The target is a bacterial clan AA aspartic protease, with the sequence: MGIVYSKILLKNPRLPHLAVEIDALADTGSLYLCIPKHICAKLQLDVIGEKELLLADSSVGKLPYAGPIELRFKNRVAFTGAVVLGDEVLIGAIPMEDMDLVIVPRTRTLDVNPASPDIARAILKQNRITYLVQNSEVAQ

The starting nanobody, numbered sequentially along its chain, was: EVQLVESGGGLVQAGESLRLSCAASGSISGADAVGWYRQPPGKQREGVAAIFPGDIKYYAESVKGRFAISKANAKNTVYLQMNSLRPEDTAVYYCKVLIGDRLYWGQGTQVTVSS

Folding the sequences together gives this model.
């Protein structure tokens, strides 16, 4: 998989004049929206918790979780938090699922899923669409 | 692990109120976010209201002052009080919970506001 960057908008929904448009790395190897300290500071985000993450050196790190954030990409929006980590903005699996985004490998782009009209089917764990079904009892 | 079931939708006339409920099958007290999204007919899903840790609440501009989000942790339930409903509030309303590194959605409840 090649490197995929896309322009996104990050806003502080509590202070809406604080917004930044920035390139973000689409990273399916990460769970969270991740933002650098300087972006967190620029948006004046509050630290609202901590996340324990498995880091690249196999250690477990406790990292600040900041928010709330209004994340926008094309016609999609998510209200979420972000792990304060690293030196560039990363869009991991959770924000991509929240906004129903896909990576298009041929063009190396992040895009909205044009064919998913039923958000419940795309997200529910009982389905075999693209997600692991753990305890689904329903054939749907 | 967490199932979300929305209820309280229906057909109402403009100016009336509805209260939506989202019952979770497990604890939501440690959630990173709980909230409501809606999908109007022929449009993309949009955010309506959310609660973050510390009881920090957010509302979309189109519903601010008319809608109120709350949660009852003891009942594992998220509520959306919708007042002064307008036809543009017509949508399927979805509950969302981000907890335990997982994102959960309900199946949605229909709200239809007639003029």
């Amino acid at each position: 998989m090649g490197i995929v960057y896309s322009k996104i908008l990050l806003k502080n929904p509590r202070l809406p004049h604080l917004a930044v448009e920035i390139d973000a790395l689409a990273d399916t190897g990460s769970l969270y929206l991740c933002i650098p300290k300087h972006i967190c500071a620029k948006l004046q985000l509050d630290v609202i918790g901590e996340k324990e993450l498995l880091l690249a050196d196999s250690s477990v790190g406790k990292l600040p979780y900041a928010g709330p954030i209004e994340l926008r990409f094309k016609n999609r929006v998510a209200f979420t938090g972000a792990v304060v980590l690293g030196d560039e903005v990363l869009i991991g699996a959770i924000p991509m699922e929240d906004m129903d985004l896909v990576i298009v490998p041929r063009t190396r782009t992040l895009d909205v899923n044009p064919a998913s009209p039923d958000i419940a089917r795309a997200i529910l764990k009982q389905n075999r669409i693209t997600y692991l079904v753990q305890n689904s009892e329903v054939a749907q | 692990e967490v199932q979300l079931v929305e209820s309280g939708g229906g057909l109402v006339q403009a100016g009336e109120s509805l209260r939506l409920s989202c019952a979770a099958s497990g604890s939501i007290s440690g959630a990173d976010a709980v909230g409501w999204y809606r999908q109007p007919p022929g449009k993309q899903r949009e955010g309506v209201a959310a609660i973050f840790p510390g009881d920090i609440k957010y509302y979309a501009e189109s519903v601010k002052g008319r809608f109120a989000i709350s949660k009852a942790n003891a009942k594992n339930t998220v509520y959306l009080q919708m007042n002064s409903l307008r036809p543009e509030d017509t949508a399927v309303y979805y509950c969302k919970v981000l907890i335990g590194d997982r994102l959960y959605w309900g199946q949605g409840t229909q709200v239809t506001v007639s003029s």

All structures and binding outcomes described here were predicted by computation, and none was tested by experiment.

The first variant carried K96E+L103N in CDR3. In the starting design, the initial baseline, K96 formed a salt bridge with target D98, and L103 lay against target E97 and D98. The predicted outcome was a large loss of binding. No reliable pose emerged, plausibly because E96 faced a like charge, although the loss of leucine may also have mattered.

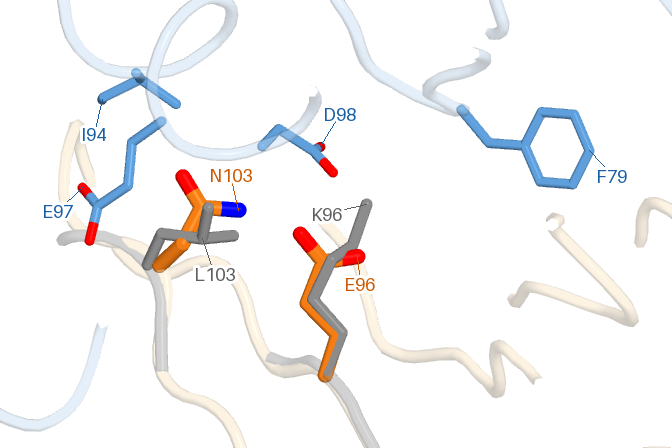
K96E+L103N laid onto the earlier pose near target E97 and D98, with old side chains gray, new ones orange and target residues blue. Each close-up shows one of several predicted models, with close polar atoms joined by dashes; the discussion ignores those that don't recur across predictions.

F52L+Y104Q replaced a CDR2 ring that rested on target P68, F79 and T80, and a CDR3 tyrosine with no steady contact. It rendered the binder far less potent in the prediction. The complex could not be modelled with confidence; leucine may have covered this largely nonpolar patch less well.

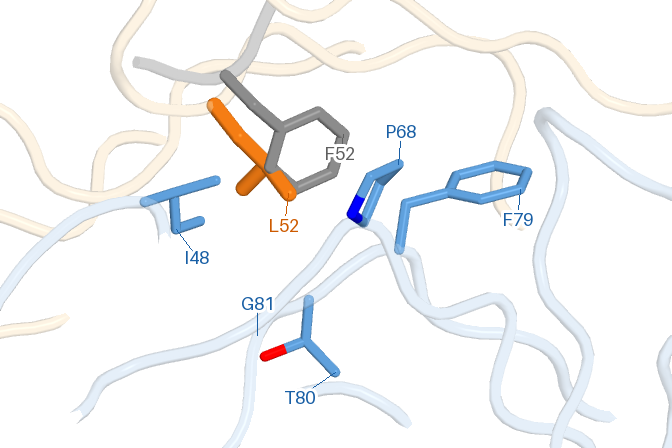
F52L beside target P68, F79 and T80.

F52I+Y104Q put isoleucine at the same contact and repeated the glutamine. This binder was predicted to underperform the baseline by a wide margin. Its placement was again uncertain, which suggested a need for the ring, although the shared Y104Q could not be excluded as the cause.

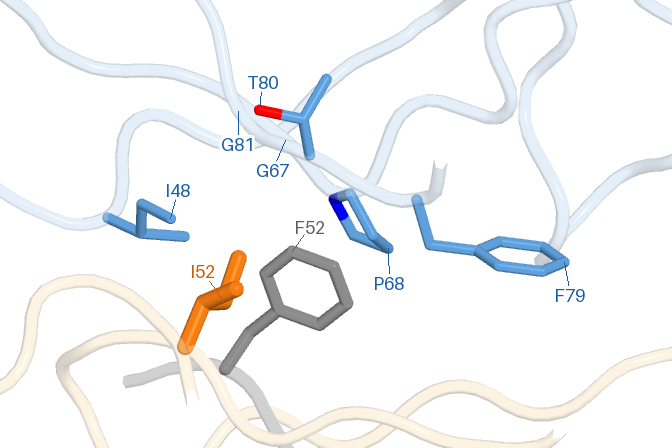
F52I beside target P68, F79 and T80.

D32T+F52L paired the leucine with a CDR1 substitution, where D32 had formed a salt bridge with target K51 and touched target Y65. The computed outcome was a large loss of binding. No dependable pose was found even with Y104 intact, making the missing F52 ring the simplest common explanation.

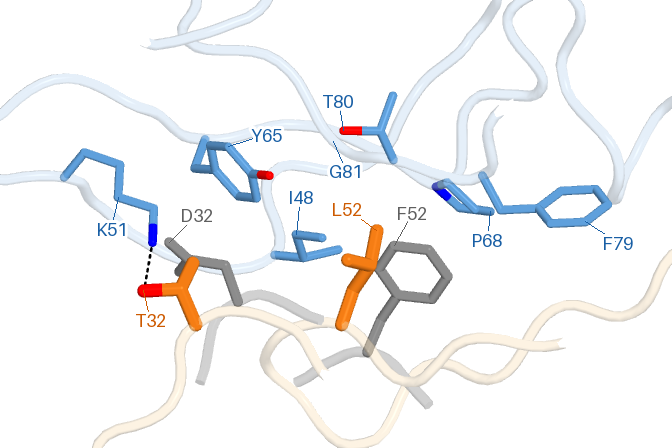
D32T+F52L near target K51, Y65, P68 and F79.

Y58R+D101V altered two loops. In CDR2, Y58 touched target P13 and F79 and hydrogen-bonded to E70; in CDR3, D101 hydrogen-bonded to target Y32 and paired with K51. The substitutions rendered the modelled binder far less potent. Without a trustworthy pose, the cost of placing a charge beside nonpolar residues could not be separated from that of removing the aspartate.

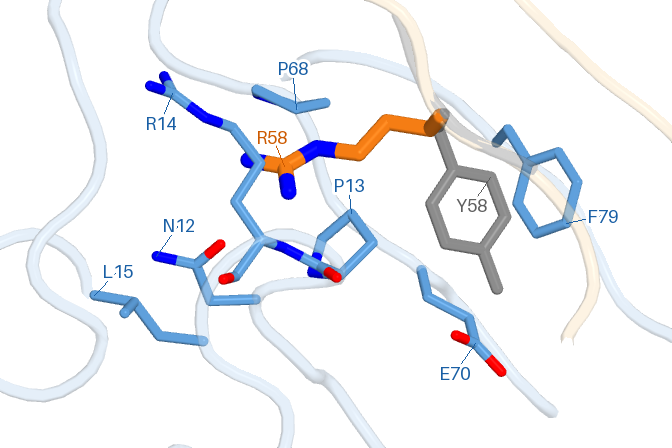
Y58R laid onto the earlier pose near target P13, R14, E70 and F79.

Y58F removed only the hydroxyl that bonded to target E70. This binder roughly matched the baseline in predicted binding and was not retained. F58 still touched target P13 and F79, so the hydrogen bond appeared to contribute little.

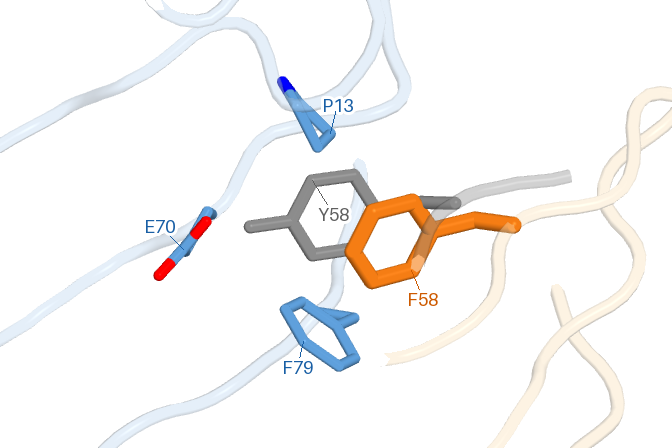
Y58F beside target P13, E70 and F79.

A33I+G100D changed a CDR1 and a CDR3 residue, neither in steady contact with the target. The outcome was a predicted gain in binding, and the variant became the baseline. I33 reached target T80, while the binder's D100 found no regular partner. Binder Q39 and D101 gained contacts with target I119 and L31, respectively, and Q44 lost its hydrogen bond to target R76. Added packing probably helped, but neither substitution was tested alone.

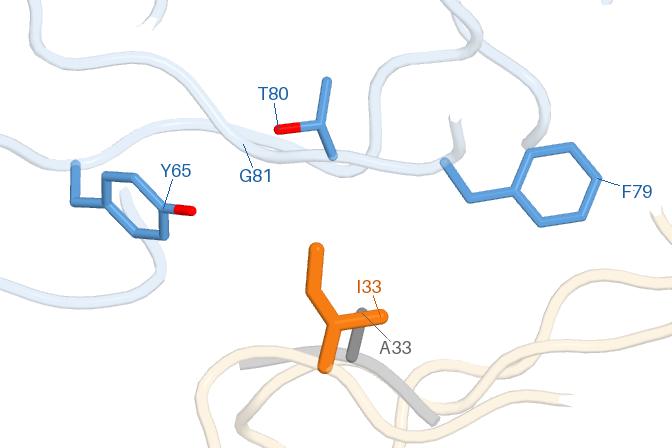
A33I near target Y65, F79 and T80.

F52V+L103K replaced the ring, now lying against target I48, P68, F79 and T80, and the leucine beside target E97 and D98. It rendered the binder far less potent by computation. No convincing pose remained. Any attraction between lysine and the acidic pair was apparently too little to replace the original packing.

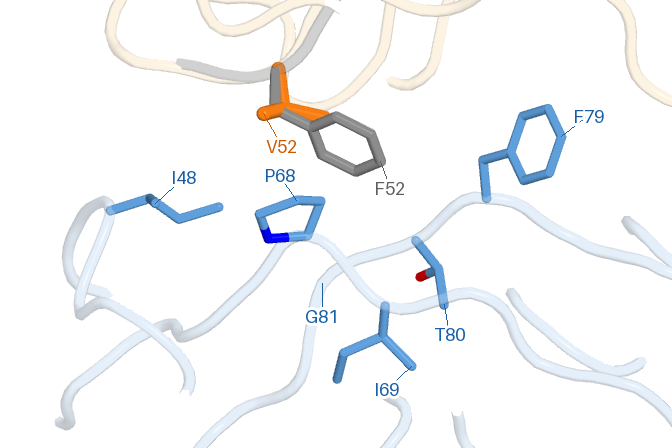
F52V laid onto the earlier pose near target I48, P68, F79 and T80.

L103M+Y104D changed the same leucine more conservatively and made its noncontacting neighbour acidic. The binder was predicted to fall far short of the baseline. M103 touched target I94, E97 and D98, but the pose shifted, and binder D101 lost its packing with target Y32 and its salt bridge to K51. Either substitution might have displaced CDR3.

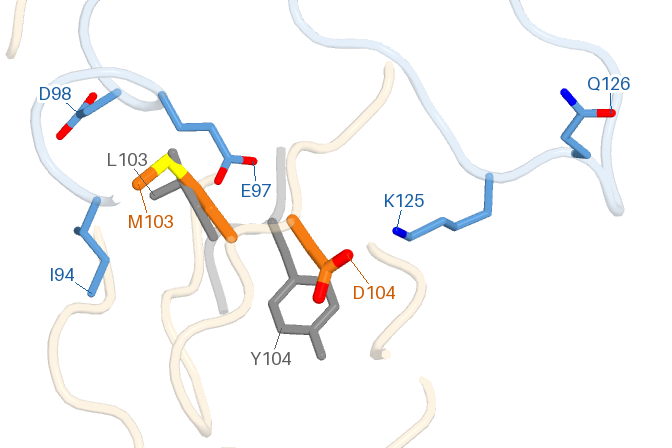
L103M+Y104D near target I94, E97, D98 and K125.

L98Y+L103D replaced two CDR3 leucines, the first touching target I94 and the second target E97 and D98. The predicted outcome was a large loss of binding. The binder could not be placed reliably. An aspartate would probably be repelled by these acidic helical residues, and tyrosine may have been too bulky.

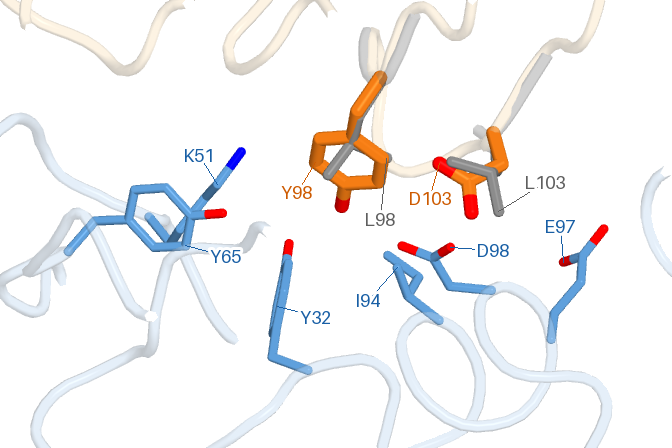
L98Y+L103D laid onto the earlier pose near target I94, E97 and D98.

L103Y+Y104W enlarged both the leucine against target E97 and D98 and the uninvolved tyrosine next to it. It rendered the modelled binder far less potent. There was no secure pose to explain the result, although crowding was one possibility.

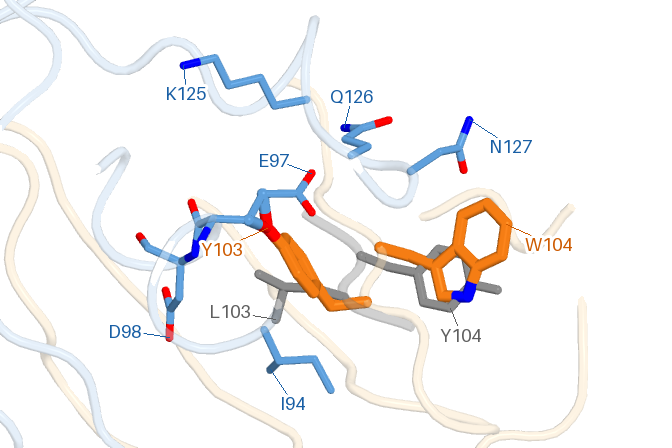
L103Y+Y104W near target I94, E97, D98 and K125.

Y58A removed the CDR2 ring that lay against target P13 and F79. This binder was predicted to outbind the baseline and took its place. In a shifted pose, A58 kept both contacts and added target P68. In the framework, Y37 gained a hydrogen bond to target D98, and Q44 both bonded to and packed against target R76. The small side chain probably let the binder settle more favorably.

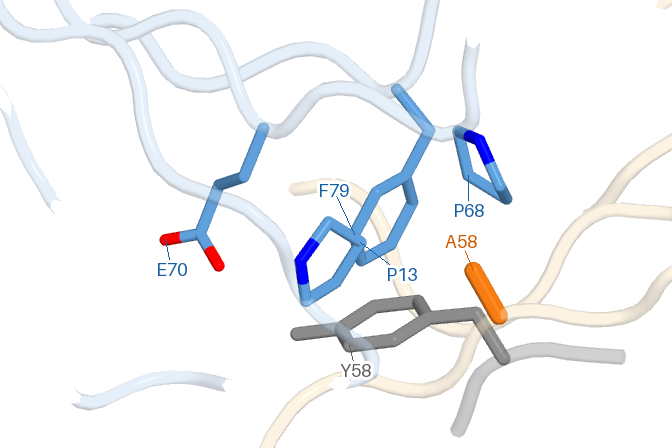
Y58A beside target P13, P68, E70 and F79.

A58Y+L98N restored tyrosine where alanine touched target P13, P68 and F79, and made the contact with target I94 polar. The computed outcome was a loss of binding. Y58 bonded to target E70, but the newly gained framework contacts disappeared, and N98 only grazed target I94, which binder D101 now touched. Both the returning bulk and the weaker nonpolar contact may have contributed.

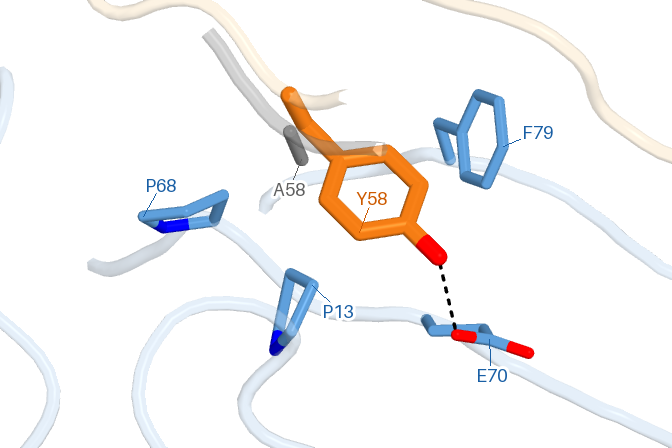
A58Y beside target P13, P68, E70 and F79.

D101M replaced an aspartate that, in this baseline, touched target L31 and hydrogen-bonded to Y32. It left the binder neither more nor less potent in the prediction and was not kept. M101 lay against target L31 and T130, so new packing may have offset the lost hydrogen bond.

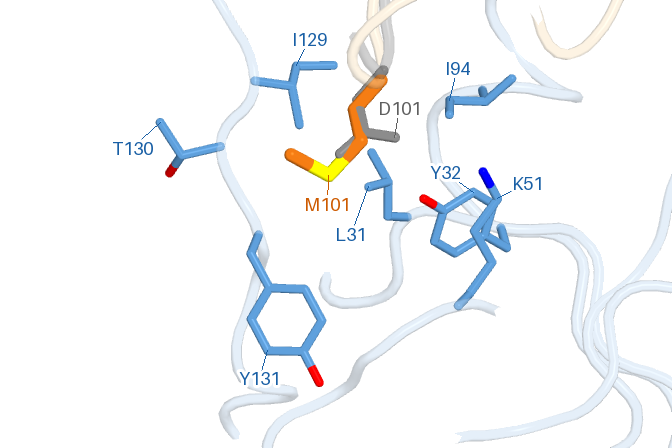
D101M near target L31, Y32 and T130.

I33V+K57I shortened the side chain on target T80 and replaced a CDR2 lysine that only brushed target R14. The binder was predicted to match the baseline, which stayed in place. V33 made marginal contact with target F79 and T80, as did I57 with target R14, while binder D32 gained contact with target Y65. These small changes may have balanced out.

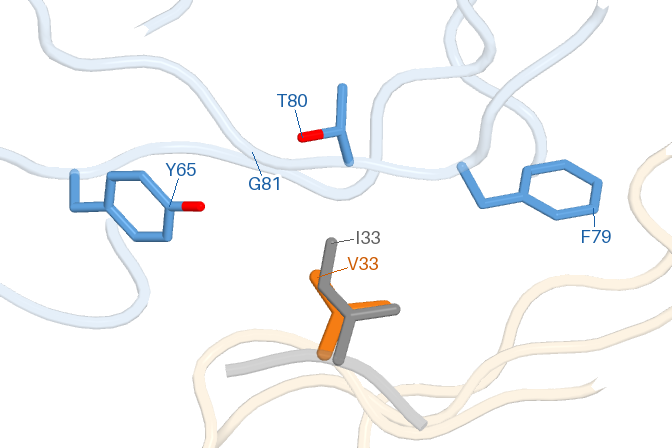
I33V near target Y65, F79 and T80.

A58Y+D101I replaced the alanine on target P13, P68 and F79 and the aspartate on target L31 and Y32. The predicted outcome was a large loss of binding. Y58 no longer reached target P68, I101 touched target L31 and I94 without the bond to Y32, and binder K64 lost a hydrogen bond to the backbone of target P13. Tyrosine probably explained part of the loss, and branched isoleucine may have fitted less well than flexible methionine.

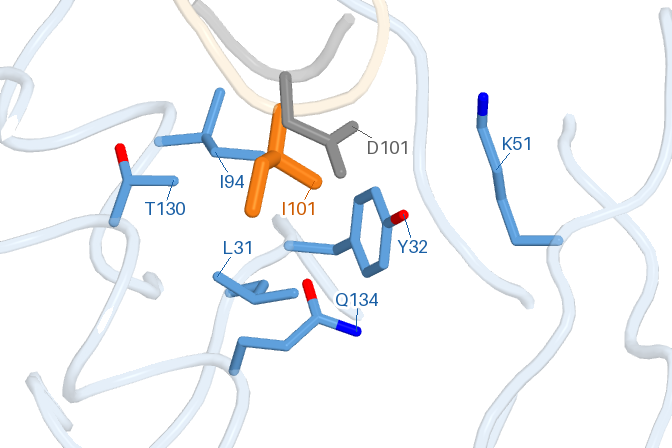
D101I near target L31, Y32 and I94.

K57T+I99A shortened the lysine at the edge of target R14 and a CDR3 isoleucine with no steady contact. It rendered the binder more potent in the prediction and was carried forward. T57 still only skimmed target R14, and A99 had no consistent partner. Binder I33 moved from target T80 to Y65, and binder D32 lost its salt bridge to target K51. These contacts did not explain the gain.

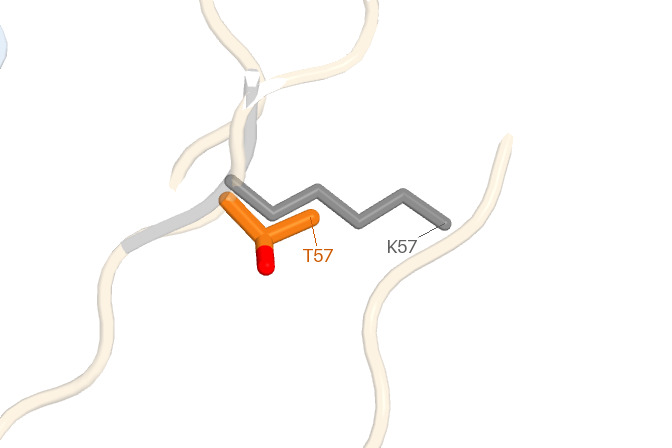
K57T, with no target residue near enough to be drawn.

The best design carried A33I+K57T+Y58A+I99A+G100D. It had a confidently modelled interface and was predicted to bind far better than the starting nanobody. Its sequence was: EVQLVESGGGLVQAGESLRLSCAASGSISGADIVGWYRQPPGKQREGVAAIFPGDITAYAESVKGRFAISKANAKNTVYLQMNSLRPEDTAVYYCKVLADDRLYWGQGTQVTVSS

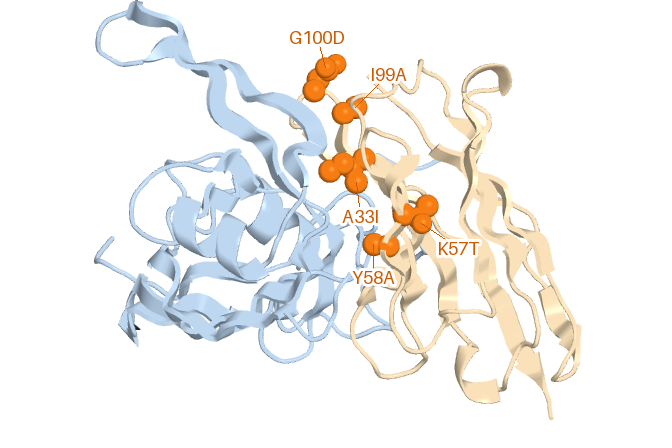
The final complex, with the target pale blue, the binder pale orange and side chains that differ from the start as orange spheres.

Overall, the predictions favored nonpolar CDR2 packing around target P13, I48, P68 and F79, with phenylalanine at binder position 52 and a small alanine at 58, supported by A50, P53 and I56. In CDR3, they favored a positive K96 opposite target D98 and leucines at 98 and 103 against the helical surface of target I94, E97 and D98. Binder position 101 accepted aspartate or methionine, and an aliphatic residue suited 33. Framework Y37, Q44, G47 and K64 added hydrogen bonds.

The predictions disfavored restoring tyrosine at binder position 58, placing acids opposite target E97 and D98, and replacing binder F52, K96, L98 or L103. Those four residues were only ever changed alongside another, so their individual importance remained an inference.